Side-chain choices in a minibinder against an RHS repeat protein

A protein surface made of β-strands and their connecting loops poses a mixed chemical problem. Aromatic and aliphatic side chains on the strands invite nonpolar contact, but they lie among charged groups and loop backbone atoms that must either find polar partners or stay in water. The target here, an RHS repeat domain-containing protein from Pasteurellaceae, presents such a surface, and a 93-residue minibinder meets it mainly with its first two helices and the loops that follow them.

Target sequence, possibly one domain of the full protein: MAAVIDPQGNKTAYQYRADGLLTVKTNAQGHRFQYHYDPAGRLVGLTNENHAAYRFVYDESDRVIWEKGFDDKLTQYEYDENGQLSKQTEYGISETISPPQPSIRETA

Starting binder sequence: SALALMPLMQIVANLLLKAGQPDSAEKIFNYLLKEDEEISKKDKKKVKKIVKKLVKDVKKAKSKSEIAKELNKAAKKMQKIMGPGFNMNFSFQ

This is the structural model for those sequences.
């Protein structure tokens, strides 16, 4: 755990996994920001102090295929054979379906 | 301070090296920077520009080794702003 204390005594704390990835930031007001990773160590989510979540789903080529913002807006990304973004689709909040889980692939 | 910025750059590096999503990396960085209370408004403006350029250059990169080089360039610029307490080195595994 690491912390920063400003000249007024306000403390911000940082928690890390054993591999060095940030997992929690706690500000001086006690508000927590959480960071979530898949088994490959890719960032898959953030949770802000209001418990809103930002999420990512990846394909096997490490490209984001679904993204959901703190406002729950869901965006789908599609790529062509050359790896270029070919389509971006934004969905209404009330029509949200859980994004598909990509295949679990370990990389080094 | 350096301690406030280094975790944000760790997140950016994660998204660029492990996730390969440069536009999302910039969006998340800007959000986390805006929510940060430790970095001055003046320094936030400078580091925001550095990340914008980083993302532009990463989009041209042809390998994760090249992405790591761009990350290290950005880290050196940030060290000039934040001082010697900011010390990050990125490599592709």
């Amino acid at each position: 755990m690491a912390a920063v204390i400003d000249p007024q005594g306000n403390k911000t704390a940082y928690q890390y996994r054993a591999d060095g990835l940030l997992t929690v930031k706690t500000n001086a007001q006690g508000h927590r920001f959480q960071y979530h990773y898949d088994p490959a160590g890719r960032l898959v989510g953030l949770t802000n102090e209001n418990h809103a979540a930002y999420r990512f789903v990846y394909d096997e080529s490490d490209r984001v295929i679904w993204e959901k913002g703190f406002d729950d807006k869901l965006t789908q990304y599609e790529y062509d054979e050359n790896g270029q973004l070919s389509k971006q689709t934004e969905y209404g909040i009330s029509e949200t379906i859980s994004p598909p889980q990509p295949s679990i692939r370990e990389t080094a | 301070s350096a301690l406030a910025l280094m975790p944000l750059m760790q997140i950016v590096a994660n998204l660029l090296l492990k996730a390969g999503q440069p536009d999302s990396a910039e969006k998340i960085f800007n959000y986390l920077l805006k929510e940060d209370e430790e970095i001055s408004k003046k320094d936030k403006k400078k580091v925001k520009k550095i990340v914008k350029k980083l993302v532009k250059d990463v989009k041209k990169a042809k390998s994760k080794s090249e992405i790591a080089k761009e990350l290290n360039k950005a880290a050196k610029k940030m060290q000039k702003i934040m001082g010697p307490g900011f010390n990050m080195n990125f490599s592709f595994q």

All structures here are predicted, and each verdict on binding is computed from the modelled interface rather than measured. Each design adds one binder mutation to the running best, which at first is the starting sequence, and is compared with it.

1. The mutation K18→R alters a helix 1 lysine that rests against G41 and R42 in a target loop. It is predicted to be strongly advantageous, and this design becomes the running best. Arginine keeps those contacts and adds a hydrogen bond to the backbone of target A40. Its flat guanidinium group also offers the loop a broader surface than lysine does, so the gain may owe as much to shape as to the new bond.

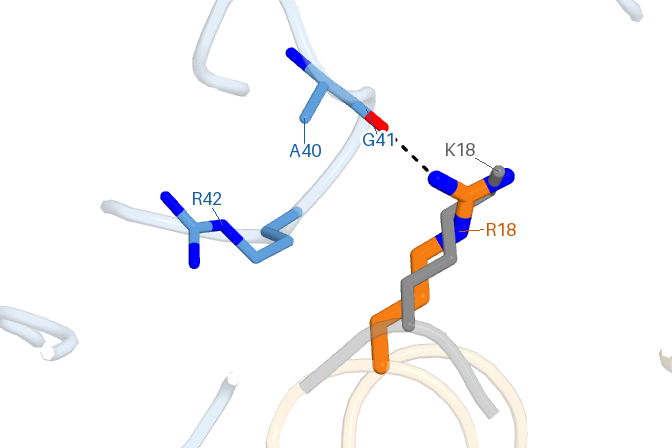
K18→R beside target A40, G41 and R42, with the old side chain gray, the new one orange and target residues blue, as in all the close-ups. Only one of the repeated predictions is pictured each time, with dashes for its possible hydrogen bonds; some don't hold up in repeat predictions, and the text doesn't count them.

2. At the same position, R18→Y replaces the arginine that touches target G41 and R42 and bonds to the A40 backbone. The exchange is predicted to be tolerated, with no clear gain, so R18 stays. Tyrosine retains only the contact with R42, and binder I28 loses touch with target L46. The bond to A40 therefore seems dispensable, perhaps because another large, flat group can lie against R42.

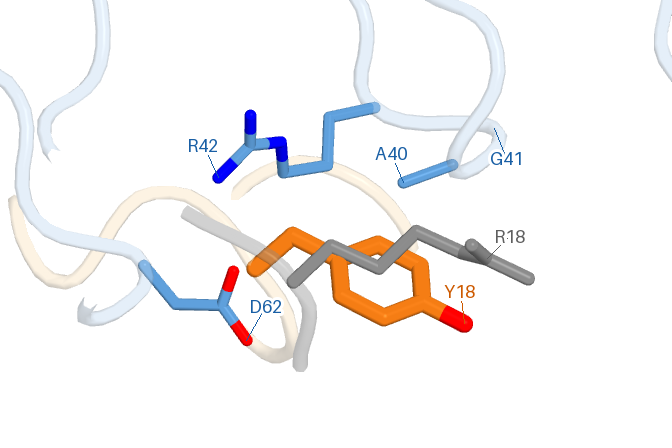
R18→Y, shown with target A40, G41, R42 and D62.

3. Binder I11, in helix 1, sits against target Y35 and L43, and this design carries I11→W. The prediction is that the mutation is severely damaging. No reliable bound arrangement emerges, so there are no new contacts to inspect. A plausible explanation is that the indole ring is too large for the space isoleucine fills between helix and sheet.

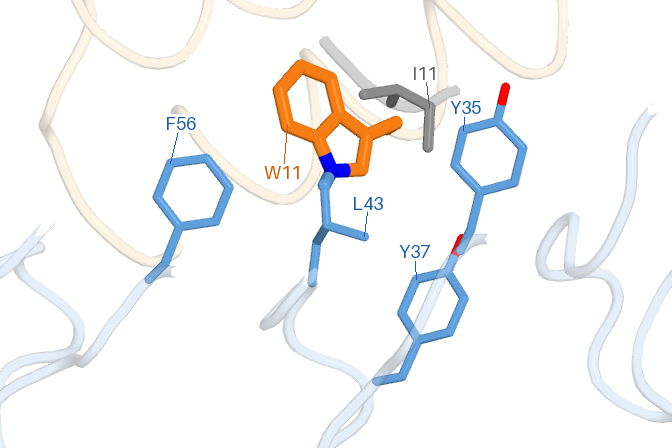
I11→W, with target Y35, Y37, L43 and F56.

4. In helix 2, S24→Y changes a serine that touches target F56 and hydrogen-bonds to target E67. Here the computed effect is highly damaging. Tyrosine contacts F56, V64 and E67 but does not keep the hydrogen bond. Binder L15 also parts from target F56, and binder R18 from target A40 and G41, which suggests that the ring makes room for itself at the expense of helix 1.

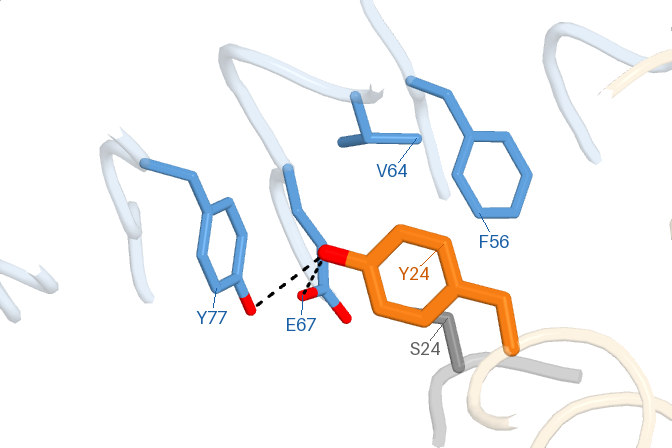
S24→Y among target F56, V64, E67 and Y77.

5. The mutation N14→D converts an amide to a carboxylate in helix 1, where asparagine touches target L43 and hydrogen-bonds to the backbone of G41 and L43. It is predicted to be very damaging, and the binder can no longer be placed with confidence. The two side chains are almost the same shape, but aspartate cannot donate a hydrogen bond. It probably leaves a backbone carbonyl unpartnered while bringing a charge into the interface.

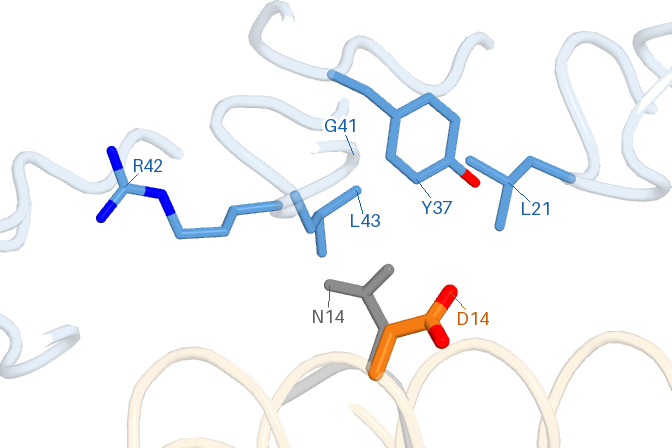
N14→D laid onto the earlier design's pose, with target L21, Y37, G41, R42 and L43.

6. Binder I28 lies in helix 2 against target L46, Y54 and F56, and I28→L swaps it for its isomer. This mutation is predicted to be severely damaging. Leucine still reaches L46 and F56 but misses Y54. In helix 1, binder Q10 loses target L21 and L22, and binder I11 loses target L43. Moving the branch point of one side chain apparently changes how both helices sit, so equal size and hydrophobicity do not guarantee an equal fit.

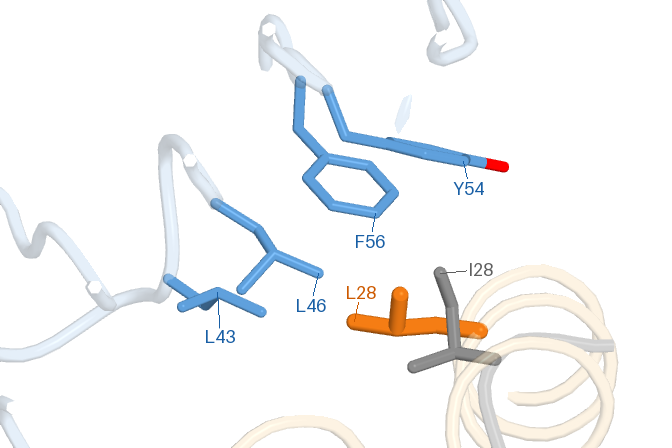
I28→L against target L43, L46, Y54 and F56.

7. In the loop after helix 1, A19→G removes the methyl group that touches target Y58. The result is predicted to be highly advantageous, and G19 joins R18 in the running best. The glycine backbone now hydrogen-bonds to the backbone of target V64, although binder R18 loses contact with target G41 and binder K64 loses its salt bridge to target D62. Glycine's small size and conformational freedom probably let the loop approach closely enough for this pairing.

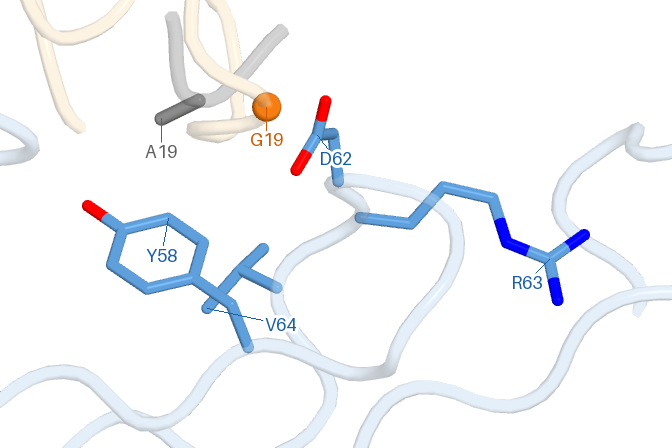
A19→G near target Y58, D62, R63 and V64.

8. The mutation D36→K reverses the charge of a residue in the loop after helix 2 that forms a salt bridge with target K25. It is predicted to be damaging. The new lysine hydrogen-bonds to target Y14 but lies close to the like charge of K25. Nearby contacts shift: binder E35 pairs with K25, binder Y31 and L32 reach target F33, and L32 and binder E38 leave target Y35 and T12, respectively. Repulsion from K25 is a likely cause.

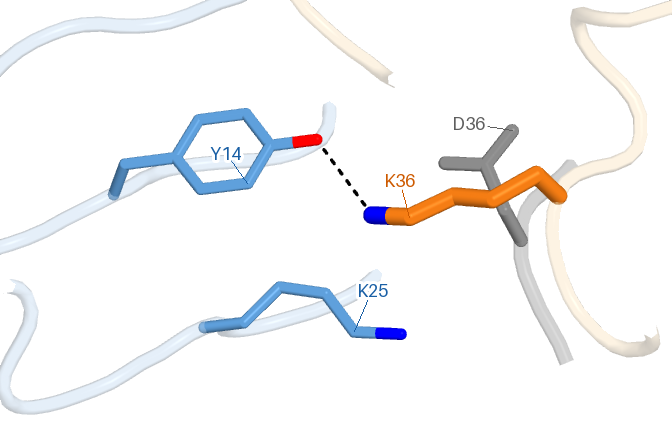
D36→K, with target Y14 and K25.

9. With D36→S, the same aspartate, still paired with target K25 in the running best, becomes small and neutral. Predicted binding is essentially unchanged, so the mutation is tolerated but not carried forward. Serine hydrogen-bonds to K25, and binder E38 trades its bond to target T12 for a salt bridge with K25. These substitutes may make up for the lost ion pair.

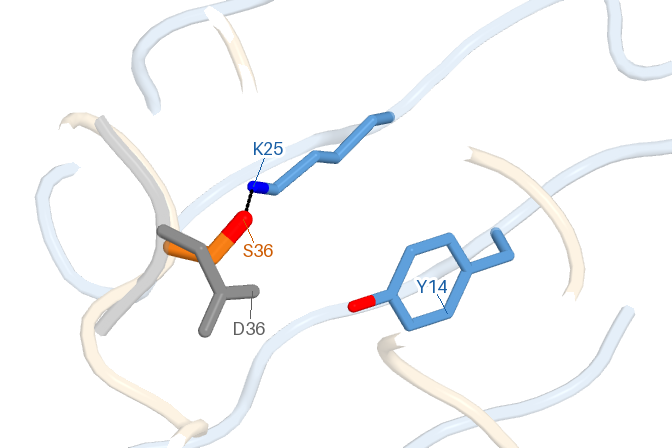
D36→S, with target Y14 and K25.

10. Binder R18 bonds to the backbone of target A40 and lies against target R42, positive charge beside positive charge; R18→D makes it acidic. The reversal is predicted to be strongly damaging. Aspartate touches R42 without forming a salt bridge, and binder Q10 loses its contacts with target G20, L21 and L22. Given that tyrosine is tolerated, reach and a broad surface seem to matter more here than complementary charge.

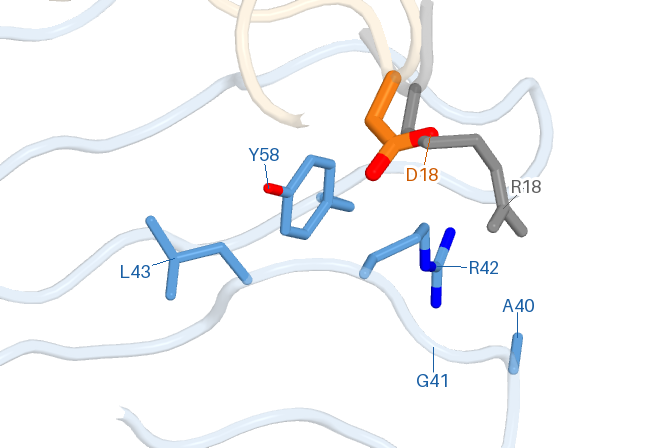
R18→D beside target A40, G41, R42, L43 and Y58.

11. The mutation Q21→T shortens a binder loop residue that touches target V64 and Y77 and hydrogen-bonds to target Y79. A damaging effect is predicted. Threonine keeps only the contact with Y77. Though also polar, it is probably too short to lie along V64 and reach the Y79 hydroxyl.

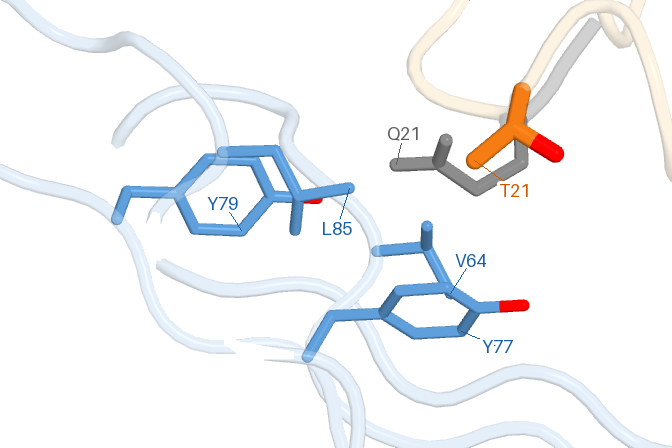
Q21→T among target V64, Y77, Y79 and L85.

12. Near the start of helix 1, binder P7 contacts target Y14, and this design introduces P7→K. The mutation is predicted to be damaging. Lysine keeps Y14 and both touches and hydrogen-bonds to target Y16, while binder E37 gains target N27. However, binder Q10 loses its bond to target L22, binder I11 leaves target L43, and binder Q21 leaves target V64. A long, charged side chain may be hard to accommodate here without displacing the helix.

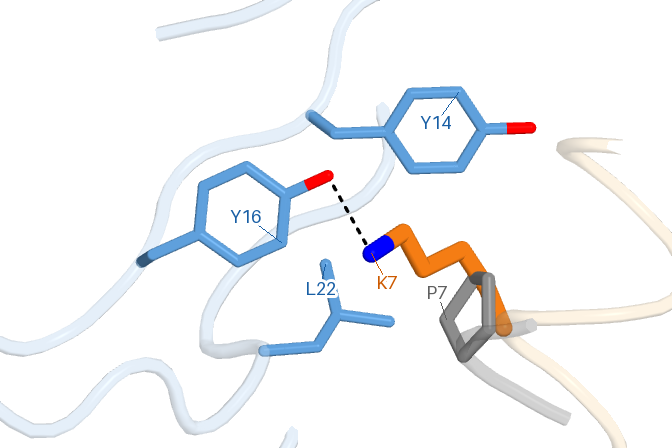
P7→K, with target Y14, Y16 and L22.

13. Binder L15 rests on target L43 and F56, and L15→K gives this helix 1 position a positive charge. The computed outcome is severely damaging, with no dependable model of the complex. Lysine would presumably have to shed water from its ammonium group to occupy this nonpolar patch, a cost that leucine does not pay.

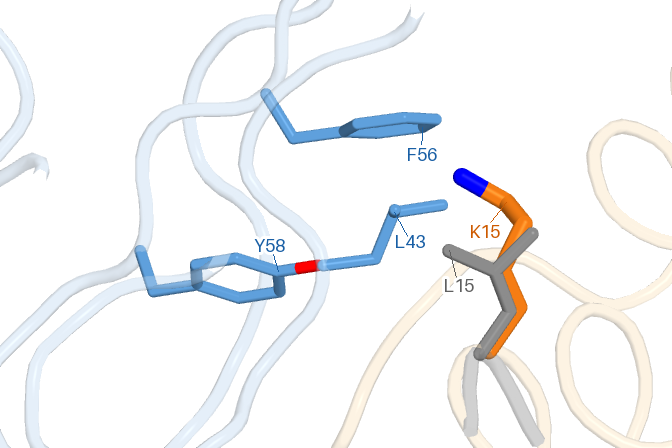
L15→K laid onto the earlier design's pose, with target L43, F56 and Y58.

14. The mutation P7→N returns to the proline that contacts target Y14. It is predicted to be advantageous, and N7 enters the running best alongside R18 and G19. Asparagine touches target Y14, Y16 and L22 and hydrogen-bonds to Y16, though binder I11 loses target L43 and binder E38 loses its bond to target T12. Lysine also bonds to Y16, so the benefit probably comes from doing so with a compact, uncharged group.

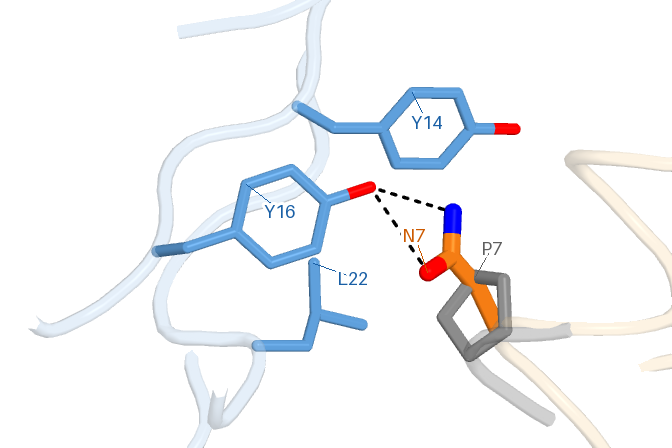
P7→N, with target Y14, Y16 and L22.

15. With N7→D, a carboxylate replaces the amide that lies among target Y14, Y16 and L22 and bonds to Y16. This change is predicted to be damaging. Aspartate keeps the hydrogen bond and the contacts with Y16 and L22, but not Y14. Binder E38 regains target T12, while binder Q10 loses target G20, L21 and L22. Since the shape hardly changes, this largely aromatic setting appears to disfavor the charge.

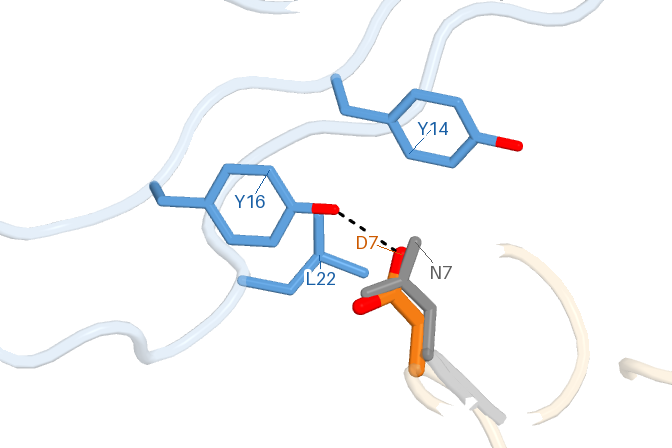
N7→D, with target Y14, Y16 and L22.

16. At the beginning of helix 1, L3→I alters a leucine that touches target V4 and Y14. The predictions find it tolerated, with little to choose between the two, and L3 is retained. Isoleucine makes the same contacts, and binder K27 gains one with target Y54. Lying at the end of the interface, this position probably has more room for a change in branching than position 28.

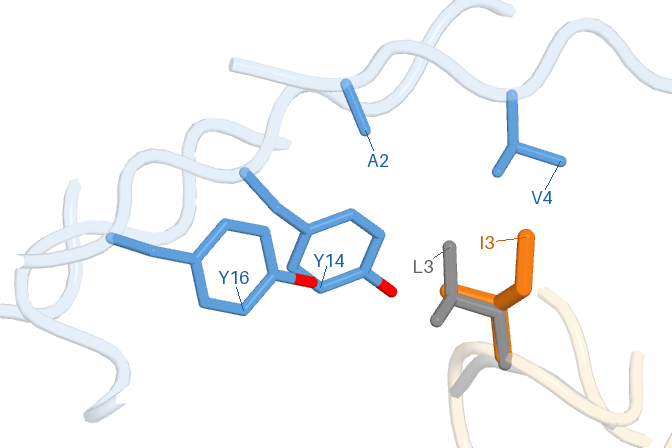
L3→I near target A2, V4, Y14 and Y16.

17. The mutation D36→N neutralizes the aspartate that pairs with target K25 while preserving its shape. It is predicted to be tolerated, making no appreciable difference, and D36 stays. Asparagine only grazes K25, and binder I28 regains contact with target L46. Together with the serine result, this suggests that the salt bridge contributes little, although a positive charge here is unfavorable.

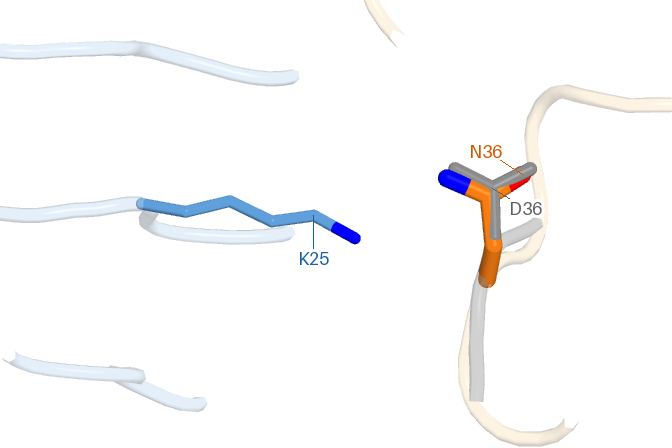
D36→N beside target K25.

The best design overall is design 14, which combines K18→R, A19→G and P7→N. Its interface is modelled with confidence, and it is predicted to bind far better than the starting design.

Final binder sequence: SALALMNLMQIVANLLLRGGQPDSAEKIFNYLLKEDEEISKKDKKKVKKIVKKLVKDVKKAKSKSEIAKELNKAAKKMQKIMGPGFNMNFSFQ

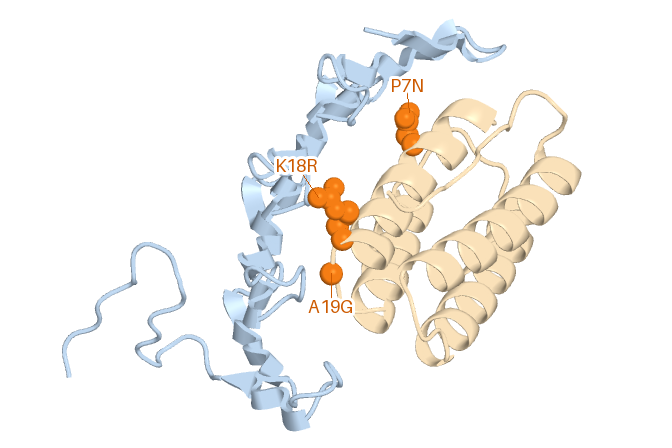
The whole final complex, with the target pale blue, the binder pale orange and the side chains that differ from the start as orange spheres.

For this target, the predictions favor a closely fitted nonpolar core. Binder I11 meets target Y35, L15 meets target L43 and F56, and I28 meets target Y54 and F56. These positions call for aliphatic side chains of suitable shape: avoid the bulk of tryptophan at 11, the charge of lysine at 15 and even the altered branching of leucine at 28. Position 24 favors a small serine, bonded to target E67, over a large ring, whereas position 3 accepts either leucine or isoleucine.

Around that core, the predictions favor neutral amides and close contact with the target's backbone. Binder N14 bonds to the backbone of target G41 and L43, N7 to target Y16, and the longer Q21 to target Y79. Avoid aspartate at 7 or 14, lysine at 7 and the shorter threonine at 21. Binder Q10, never varied, also bonds to the target backbone at G20 and L22, and its contacts fade in several of the poorer designs. Glycine suits position 19, where the binder backbone pairs with that of target V64.

Charge pairing alone is a weak guide. Beside target R42, the predictions favor a large, flat arginine or tyrosine at binder position 18 over lysine, and strongly disfavor aspartate. Beside target K25, binder position 36 can be acidic or neutral and polar, but lysine is best avoided.